The binder covered a largely hydrophobic patch of the target, formed by the face and edge of a few strands and the loops beside them, with charged side chains around the rim. The target was 5-hydroxyisourate hydrolase from Candidatus Kentron sp. LFY, and the binder was an antibody Fv. None of these binders was made or assayed; the structures and the effects on binding were all computed.

Target sequence: MMNISVHILDMADGRGATEVPIRLEREISPGQSIVVFVGITLPDGRRMDLLPKKAPMGIYRMIIDSGAYFARRDIVARFPRILITFRADQDVNYHLPVYIGPHAFQTYRGS

Starting design: VH: QVQLKESGPGLVAPSQSLSITCTVSGFSLTEYQVNWVRQPPGKGLEWLGMIYQSGYASYNSALKSRLSISKDNSKSQVFLKMNSLHTDDTARYYCARRDGQDLEYWGQGTTLTVSS VL: DIQMTQSPASLSASVGETVTITCRASGNIGLLLAWYQQKQGKSPQLLVYYVDYLADGVPSRFSGSGSGTQYSLKINSLQPEDFGSYYCQHVSYDSMTFGGGTKLEIK

A model of the two together, with the target as the first chain:
Amino acid sequence: MMNISVHILDMADGRGATEVPIRLEREISPGQSIVVFVGITLPDGRRMDLLPKKAPMGIYRMIIDSGAYFARRDIVARFPRILITFRADQDVNYHLPVYIGPHAFQTYRGS
Amino acid sequence: QVQLKESGPGLVAPSQSLSITCTVSGFSLTEYQVNWVRQPPGKGLEWLGMIYQSGYASYNSALKSRLSISKDNSKSQVFLKMNSLHTDDTARYYCARRDGQDLEYWGQGTTLTVSS
Amino acid sequence: DIQMTQSPASLSASVGETVTITCRASGNIGLLLAWYQQKQGKSPQLLVYYVDYLADGVPSRFSGSGSGTQYSLKINSLQPEDFGSYYCQHVSYDSMTFGGGTKLEIK
């Protein structure tokens, strides 16, 4: 079954970024999207199975509240929110690894 | 089997503090969030707050100044504390486990009466 | 904060009838809506999640629908065990909000 997972890592120590607020949206038409997941990362920086069974394929957008994470650490992040749009068009799990820092972030295709 | 059970003082005077304990079994507090919900007699459900796996807590904004949620993972207990009680705080208090985006497992609730 | 307006507040119906309960959100909540059933003297029980997914053991006569800000719970062919109170619920990052409830009574 197609699904989505995320792993957010803190650039400073390479450990999971815990309790990072995340939102997942699916694009339903140009300029319109629908919220399909809201939550926070677990202590290891992960969140698995963001979609219910039989979720439609399409274009998804992950919204990561990096600002809230760093604010709890008394750091003002240059990137208060990170938005990653990606295509989920195959019957596989799409794993998104994301490194976050106050002045940079990186992502790549994990699977 | 997943179970949650609330225990509290039953009767408390106005202006005093409330402490209710949620004892859980069949799961670990390091794996799941726990939420607090209350229901005044004959009224609807009101979400009070939640505690995350890490021990971070969030609260209903209208009640935030009076609420504190904490836990002891080794004892499988979640604690709700509410200060400056009013008669309007009379309600049945529930704890519930969050599964995904919703509350699948609920305790039986415990009744708090606030009266002088 | 998102507010949930549930209607009607009470509803009388006979066994075998079909009823619809509605919930309106003050802003777009997408698929993040659940329905709970509470029988008198009991704890709430999850009925529907993700707008239209039935919780385990919930009969197919229950169905949810909606999008954006307007959502409905439909109960086809009411049974005696369906009478009680119903609540919609929205979840956000760090909060949950319940609707005001609908008391469904036997006519």

Numbering is sequential along each chain and follows no antibody scheme. Binder residues are marked VH or VL, and unmarked residues belong to the target.

In the starting design, the VL loops and CDR-H3 gathered around the target strand running from Ile34 to Val38, with CDR-L2 also reaching Pro52. CDR-H2 lay over Glu19, Ile40 and Pro43. This design was the first template, the best design so far on which each round's substitutions were made.

## Round 1: VL Y50F

VL Tyr50, in CDR-L2, hydrogen-bonded to the backbone of Val36 and packed against Pro52. The Y50F form of the binder was predicted to grip the target far less tightly than the template, and was set aside.

The variant could not be placed on the target with confidence. Phenylalanine keeps the ring and lacks only the hydroxyl, so the hydrogen bond to the strand was probably an important anchor.

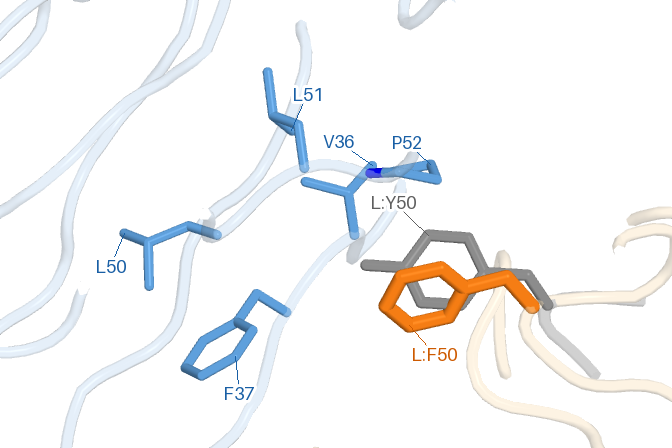
VL Y50F near target Val36, Phe37 and Pro52, with the old side chain in gray, the new one in orange and the target's residues in blue. Only one of the repeated predictions is pictured each time, with dashes for its possible hydrogen bonds; a bond that most other predictions lack is treated as absent in the text.

## Round 2: VL Y50W and Y93K

Y50W replaced the same tyrosine, while Y93K replaced VL Tyr93 in CDR-L3, which lay against Pro21, Ile22, Arg23 and Val38 and hydrogen-bonded to Arg23. With both, the binder likely ranked below the template, which was retained.

Again no reliable complex emerged. Tryptophan cannot put a donor where the tyrosine hydroxyl sat, and lysine would bring a positive charge near Arg23. Either could have been responsible.

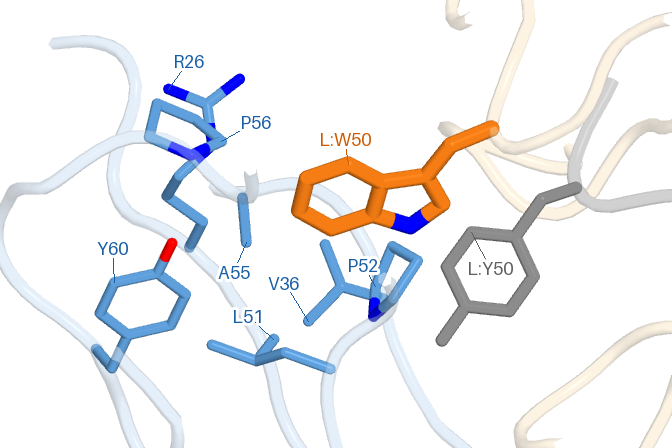
VL Y50W with target Val36, Leu51, Pro52 and Tyr60.

## Round 3: VL G30N and L31S

In CDR-L1, VL Gly30 only grazed Val35, while VL Leu31 packed on Ile34 and made a main-chain hydrogen bond with Val35. Under G30N and L31S, predicted affinity fell steeply, and neither was kept.

The binding mode became uncertain. Glycine allows backbone angles that most residues find costly, and serine is polar for a place beside Ile34. The pair may have disturbed the loop where it met the strand, but their effects could not be separated.

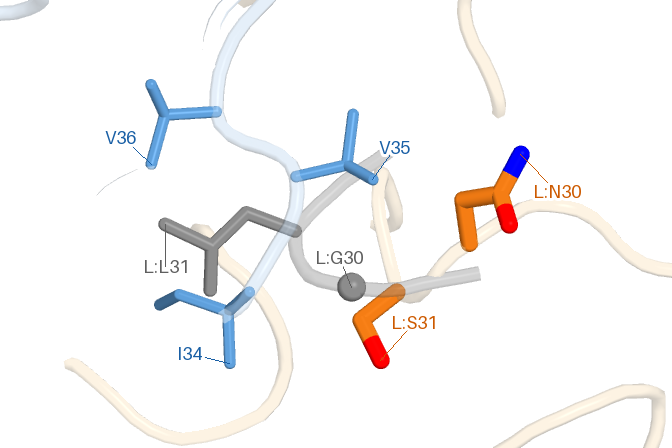
VL G30N and L31S beside target Ile34, Val35 and Val36.

## Round 4: VL Y50K

Y50K put a flexible, charged side chain in place of the tyrosine that touched Pro52 and the Val36 backbone. With it present, the binder's hold was expected to loosen greatly, so the template stood.

No dependable pose was found. Lysine can donate hydrogen bonds, but has no ring to lay against proline and is costly to bury. Taken with phenylalanine and tryptophan, it suggested that the site needed both the ring and the precisely placed hydroxyl.

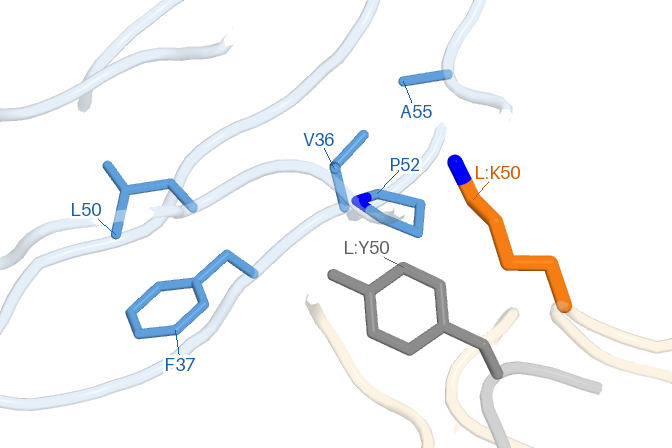
VL Y50K with target Val36, Phe37, Leu50 and Pro52.

## Round 5: VL L32Y

VL Leu32, in CDR-L1, rested along Val35, Val36, Phe37 and Val38. By the model's reckoning, the L32Y variant was a much weaker binder than the template, and it was dropped.

Its position on the target was unresolved. Leucine already fitted closely against the strand, and a longer, rigid ring with a polar tip probably had no room there.

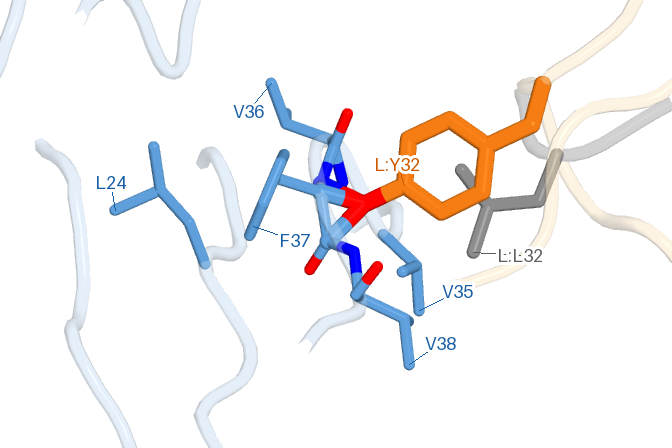
VL L32Y and the target stretch from Val35 to Val38.

## Round 6: VL Y93V

Y93V shortened the CDR-L3 tyrosine that spanned Pro21, Ile22, Arg23 and Val38 and hydrogen-bonded to Arg23. The Y93V form was predicted to grip the target more tightly, and became the template.

The valine packed only on Val38, so the contacts alone did not explain the gain. A compact hydrophobic side chain may have let the neighboring loops settle better than the bulky ring did.

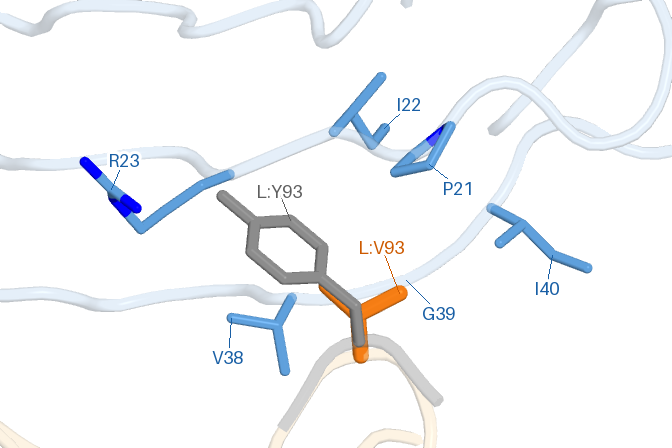
VL Y93V with target Pro21, Ile22, Arg23 and Val38.

## Round 7: VH Y56S

In the new template, VH Tyr56 of CDR-H2 only brushed Glu19. With Y56S, the binder likely ranked far above the template, and the substitution was carried forward.

The serine hydrogen-bonded to Glu19. A short hydroxyl side chain suits a carboxylate, and it probably supplied a partner where the ring had offered mostly bulk. The predicted gain came even though VH Ser54 lost its packing on Glu19 and VL Leu32 its packing on Phe37.

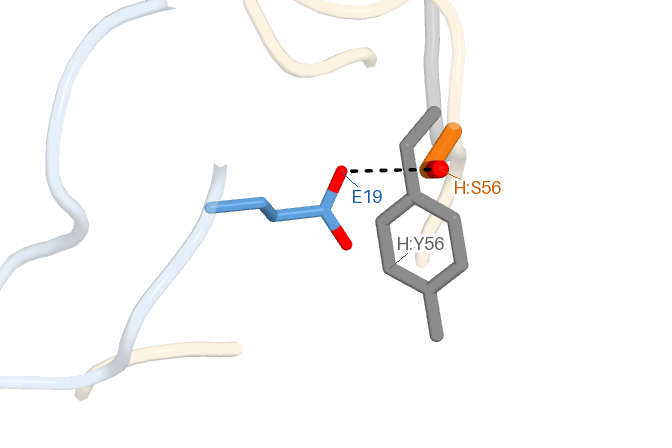
VH Y56S next to target Glu19.

## Round 8: VH Q101N

VH Gln101, in CDR-H3, packed on Phe37 and Val38 and hydrogen-bonded to the Val38 backbone. Under Q101N, computed affinity dropped sharply, and the glutamine stayed.

Asparagine bonded to the backbones of both Val36 and Val38, but the packing was gone. Glutamine's extra methylene probably let it cover hydrophobic surface while its amide reached the strand, and an added hydrogen bond did not seem to make up for that.

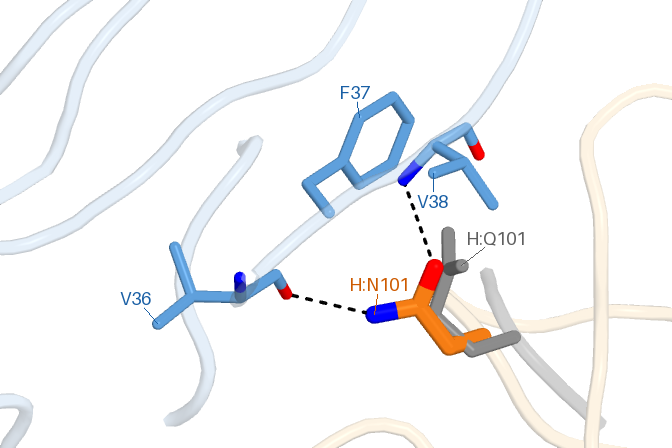
VH Q101N with target Val36, Phe37 and Val38.

## Round 9: VH Q33E

VH Gln33, in CDR-H1, made only glancing contact with Ile40. With Q33E in place, the binder's hold was expected to stay about the same, and the template was unchanged.

The glutamate formed a salt bridge with Arg47, and VH Ser54 packed on Glu19 again. However, VH Arg98 now lay close to Arg47 as well. That repulsion, or the cost of stripping water from the charges, may have offset the bridge.

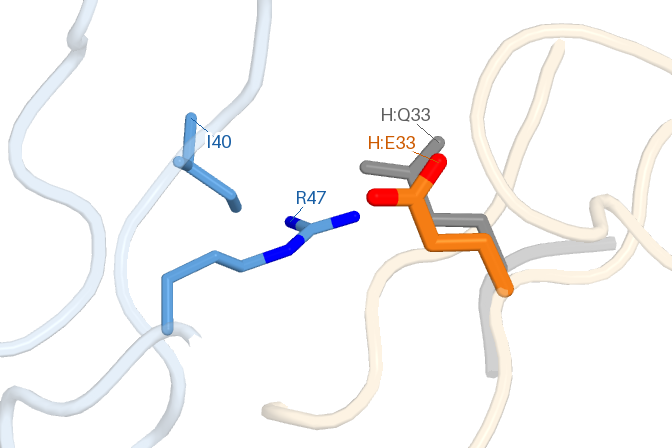
VH Q33E with target Ile40 and Arg47.

## Round 10: VH S54D

VH Ser54, in CDR-H2, hydrogen-bonded to Glu19. The S54D variant was modelled as a far weaker binder than the template, and was discarded.

The aspartate gained a salt bridge with Arg72, packed on Glu19 and bonded to it through the backbone, but this set two negative charges side by side. Across the interface, VL Tyr50 lost its bond to the Val36 backbone, and VL Tyr53 traded a bond to the Lys53 backbone for packing on Lys54. Repulsion from Glu19 may have shifted the whole Fv.

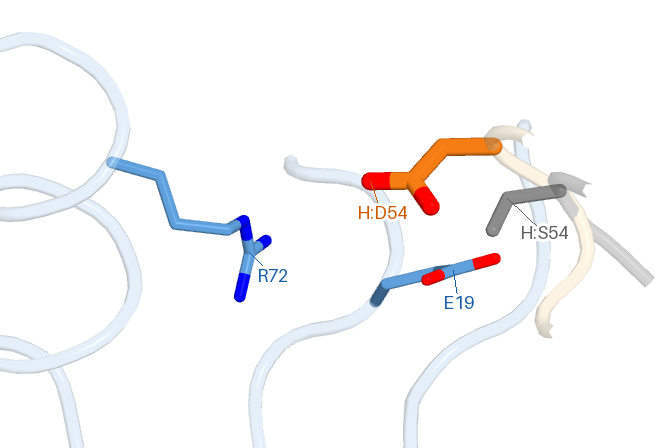
VH S54D with target Glu19 and Arg72.

## Round 11: VH T30W and VL S92L

Both positions were peripheral, with VH Thr30 just reaching Pro43 and VL Ser92 just reaching Val38. The form carrying T30W and S92L was predicted to grip less tightly, and was not pursued.

Neither larger side chain made more than the same slight contact. VL Tyr50 gained a bond to the Leu50 backbone, while VH Ser56 lost its bond to Glu19. That loss may explain the result, though it could not be assigned to either substitution.

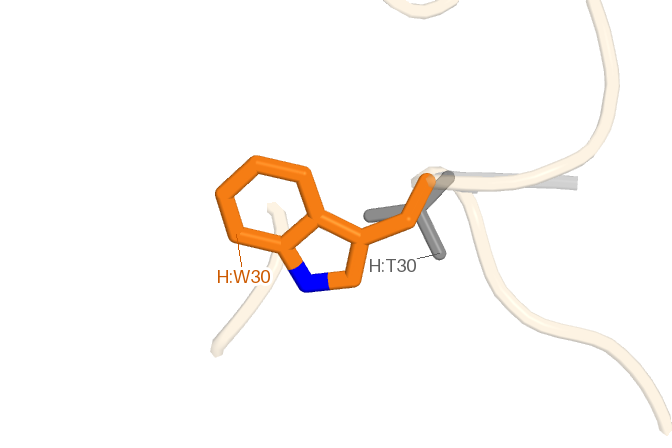
VH T30W, with no target residue near enough to be drawn.

## Round 12: VH Y52M

VH Tyr52, in CDR-H2, packed on Ile40. With Y52M, the binder likely ranked alongside the template, so the tyrosine remained.

Methionine kept the Ile40 contact and also reached Glu19. VH Ser54 gained packing on Glu19, while VL Val93 came away from Val38. The position seemed to need hydrophobic cover for Ile40 more than an aromatic ring as such.

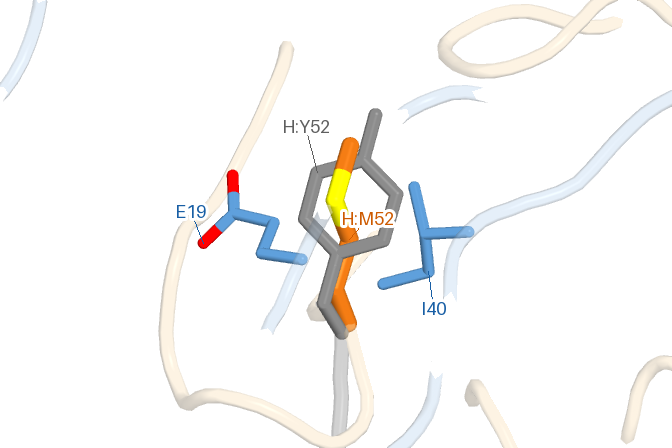
VH Y52M with target Glu19 and Ile40.

## Round 13: VL G30D and V91I

VL Gly30 skimmed Ile34 and Val35, and VL Val91, in CDR-L3, was at the edge of Val38. Under G30D and V91I, predicted affinity went down a long way, and both were left behind.

The complex could not be modelled with confidence. As in round 3, a large predicted loss accompanied replacement of VL Gly30, hinting that the loop needed glycine. It was never changed alone, though, and crowding by the isoleucine was also possible.

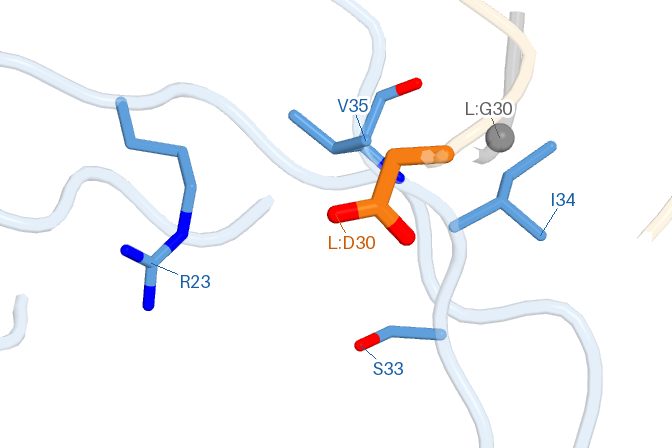
VL G30D, with the variant overlaid on the earlier design's pose, near target Arg23, Ile34 and Val35.

## Round 14: VL L31Y

VL Leu31 now packed on Ile34 and Val36 and retained its main-chain bond with Val35. With L31Y present, the binder's hold was expected to loosen markedly, and the leucine was kept.

Tyrosine made the same contacts, so they offered no explanation. The larger ring may have strained the close approach of CDR-L1 to the strand.

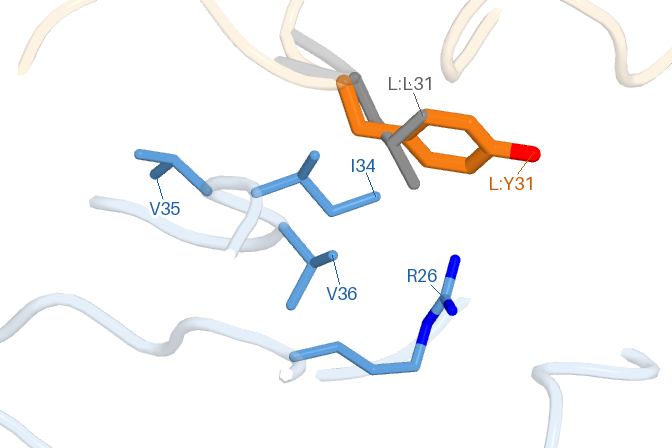
VL L31Y with target Arg26, Ile34, Val35 and Val36.

## Round 15: VH Q33E and S54G

Q33E again replaced the glutamine that grazed Ile40, and S54G removed the serine side chain that bonded to Glu19. By the model's reckoning, this variant was a stronger binder, and it became the template with both substitutions.

VH Gly54 only brushed Glu19 and Pro43, but the backbones of VH Gly55 and VH Ser56 now hydrogen-bonded to Glu19. VH Glu33 had no persistent target contact, VH Arg98 lay near Arg47, and VL Val93 lost its packing on Val38. Since Q33E alone had been neutral, the glycine was the likelier contributor, perhaps letting the loop turn its amides toward the carboxylate. It was not tried alone, so the gain may have needed both.

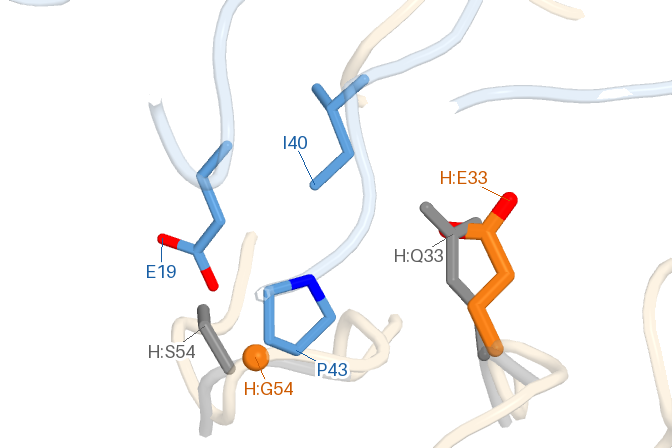
VH Q33E and S54G with target Glu19, Ile40 and Pro43.

## Round 16: VH G100R and VL L31A

VH Gly100, in CDR-H3, had no lasting contact with the target, while VL Leu31 touched Ile34 and Val36 and bonded to Val35. The form with G100R and L31A was predicted to grip about as tightly as the template, and did not replace it.

The arginine bonded to the backbones of Asp49 and Leu51 and packed on Leu51 and Pro52. VL Tyr50 and VL Tyr53 gained bonds to the backbones of Leu50 and Lys54, respectively. The alanine lost Ile34 but kept the Val36 contact and the main-chain bond. Gains and losses may have cancelled, or neither substitution mattered much.

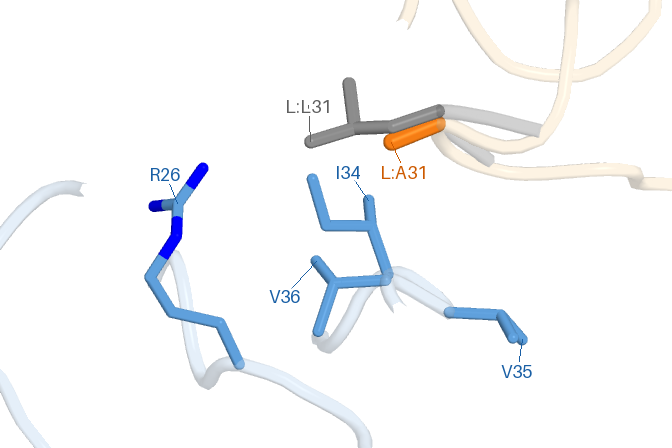
VL L31A with target Ile34, Val35 and Val36.

## Round 17: VH G100R

G100R was made alone, at the glycine that stood clear of the target. With it, the binder likely ranked level with the template, and it was not adopted.

This time the arginine only grazed Asp49, and VH Arg98 was no longer close to Arg47. The arginine's contacts in round 16 therefore looked unreliable, and L31A had probably cost little, at least in that pairing.

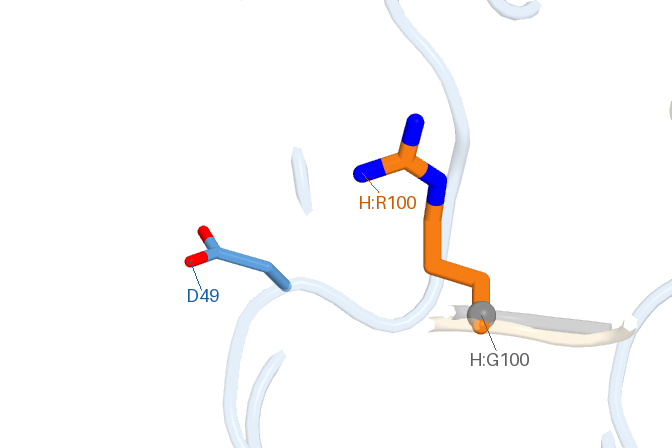
VH G100R near target Asp49.

## The resulting design and its target

The best design was that of round 15, carrying VL Y93V with VH Q33E, S54G and Y56S. It was predicted to bind far better than the starting design, with a confidently modelled interface.

Final design: VH: QVQLKESGPGLVAPSQSLSITCTVSGFSLTEYEVNWVRQPPGKGLEWLGMIYQGGSASYNSALKSRLSISKDNSKSQVFLKMNSLHTDDTARYYCARRDGQDLEYWGQGTTLTVSS VL: DIQMTQSPASLSASVGETVTITCRASGNIGLLLAWYQQKQGKSPQLLVYYVDYLADGVPSRFSGSGSGTQYSLKINSLQPEDFGSYYCQHVSVDSMTFGGGTKLEIK

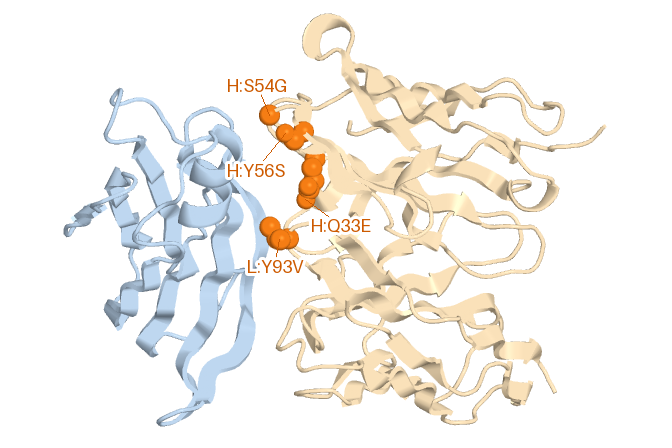
The whole final complex, with the target in pale blue, the binder in pale orange and the side chains that differ from the start as orange spheres.

The predictions favored a binder that hydrogen-bonded to the backbone of the Ile34 to Val38 strand while covering its hydrophobic side chains. That meant tyrosine at VL 50 for Val36 and Pro52, leucine at VL 32, and glutamine at VH 101 for Phe37 and Val38, with VH Arg98 also bonding to the Val38 backbone. VL 31 paired with Val35 through its main chain and appeared to suit a small or medium aliphatic residue, with glycine the safest choice before it.

Around that core, they favored hydrophobic cover for Ile40 from VH 52 and a compact valine at VL 93, which ended up against Pro21 and Gly39. Glu19 was best met by a small, flexible CDR-H2, with glycines at VH 54 and 55 and serine at VH 56 offering backbone amides and a hydroxyl.

They disfavored an acid beside Glu19, aromatic bulk at VL 31 or 32, and any of the replacements tried for VL Tyr50 or VH Gln101. Extra charges and large side chains at the rim brought no predicted benefit of their own, even when they formed new contacts.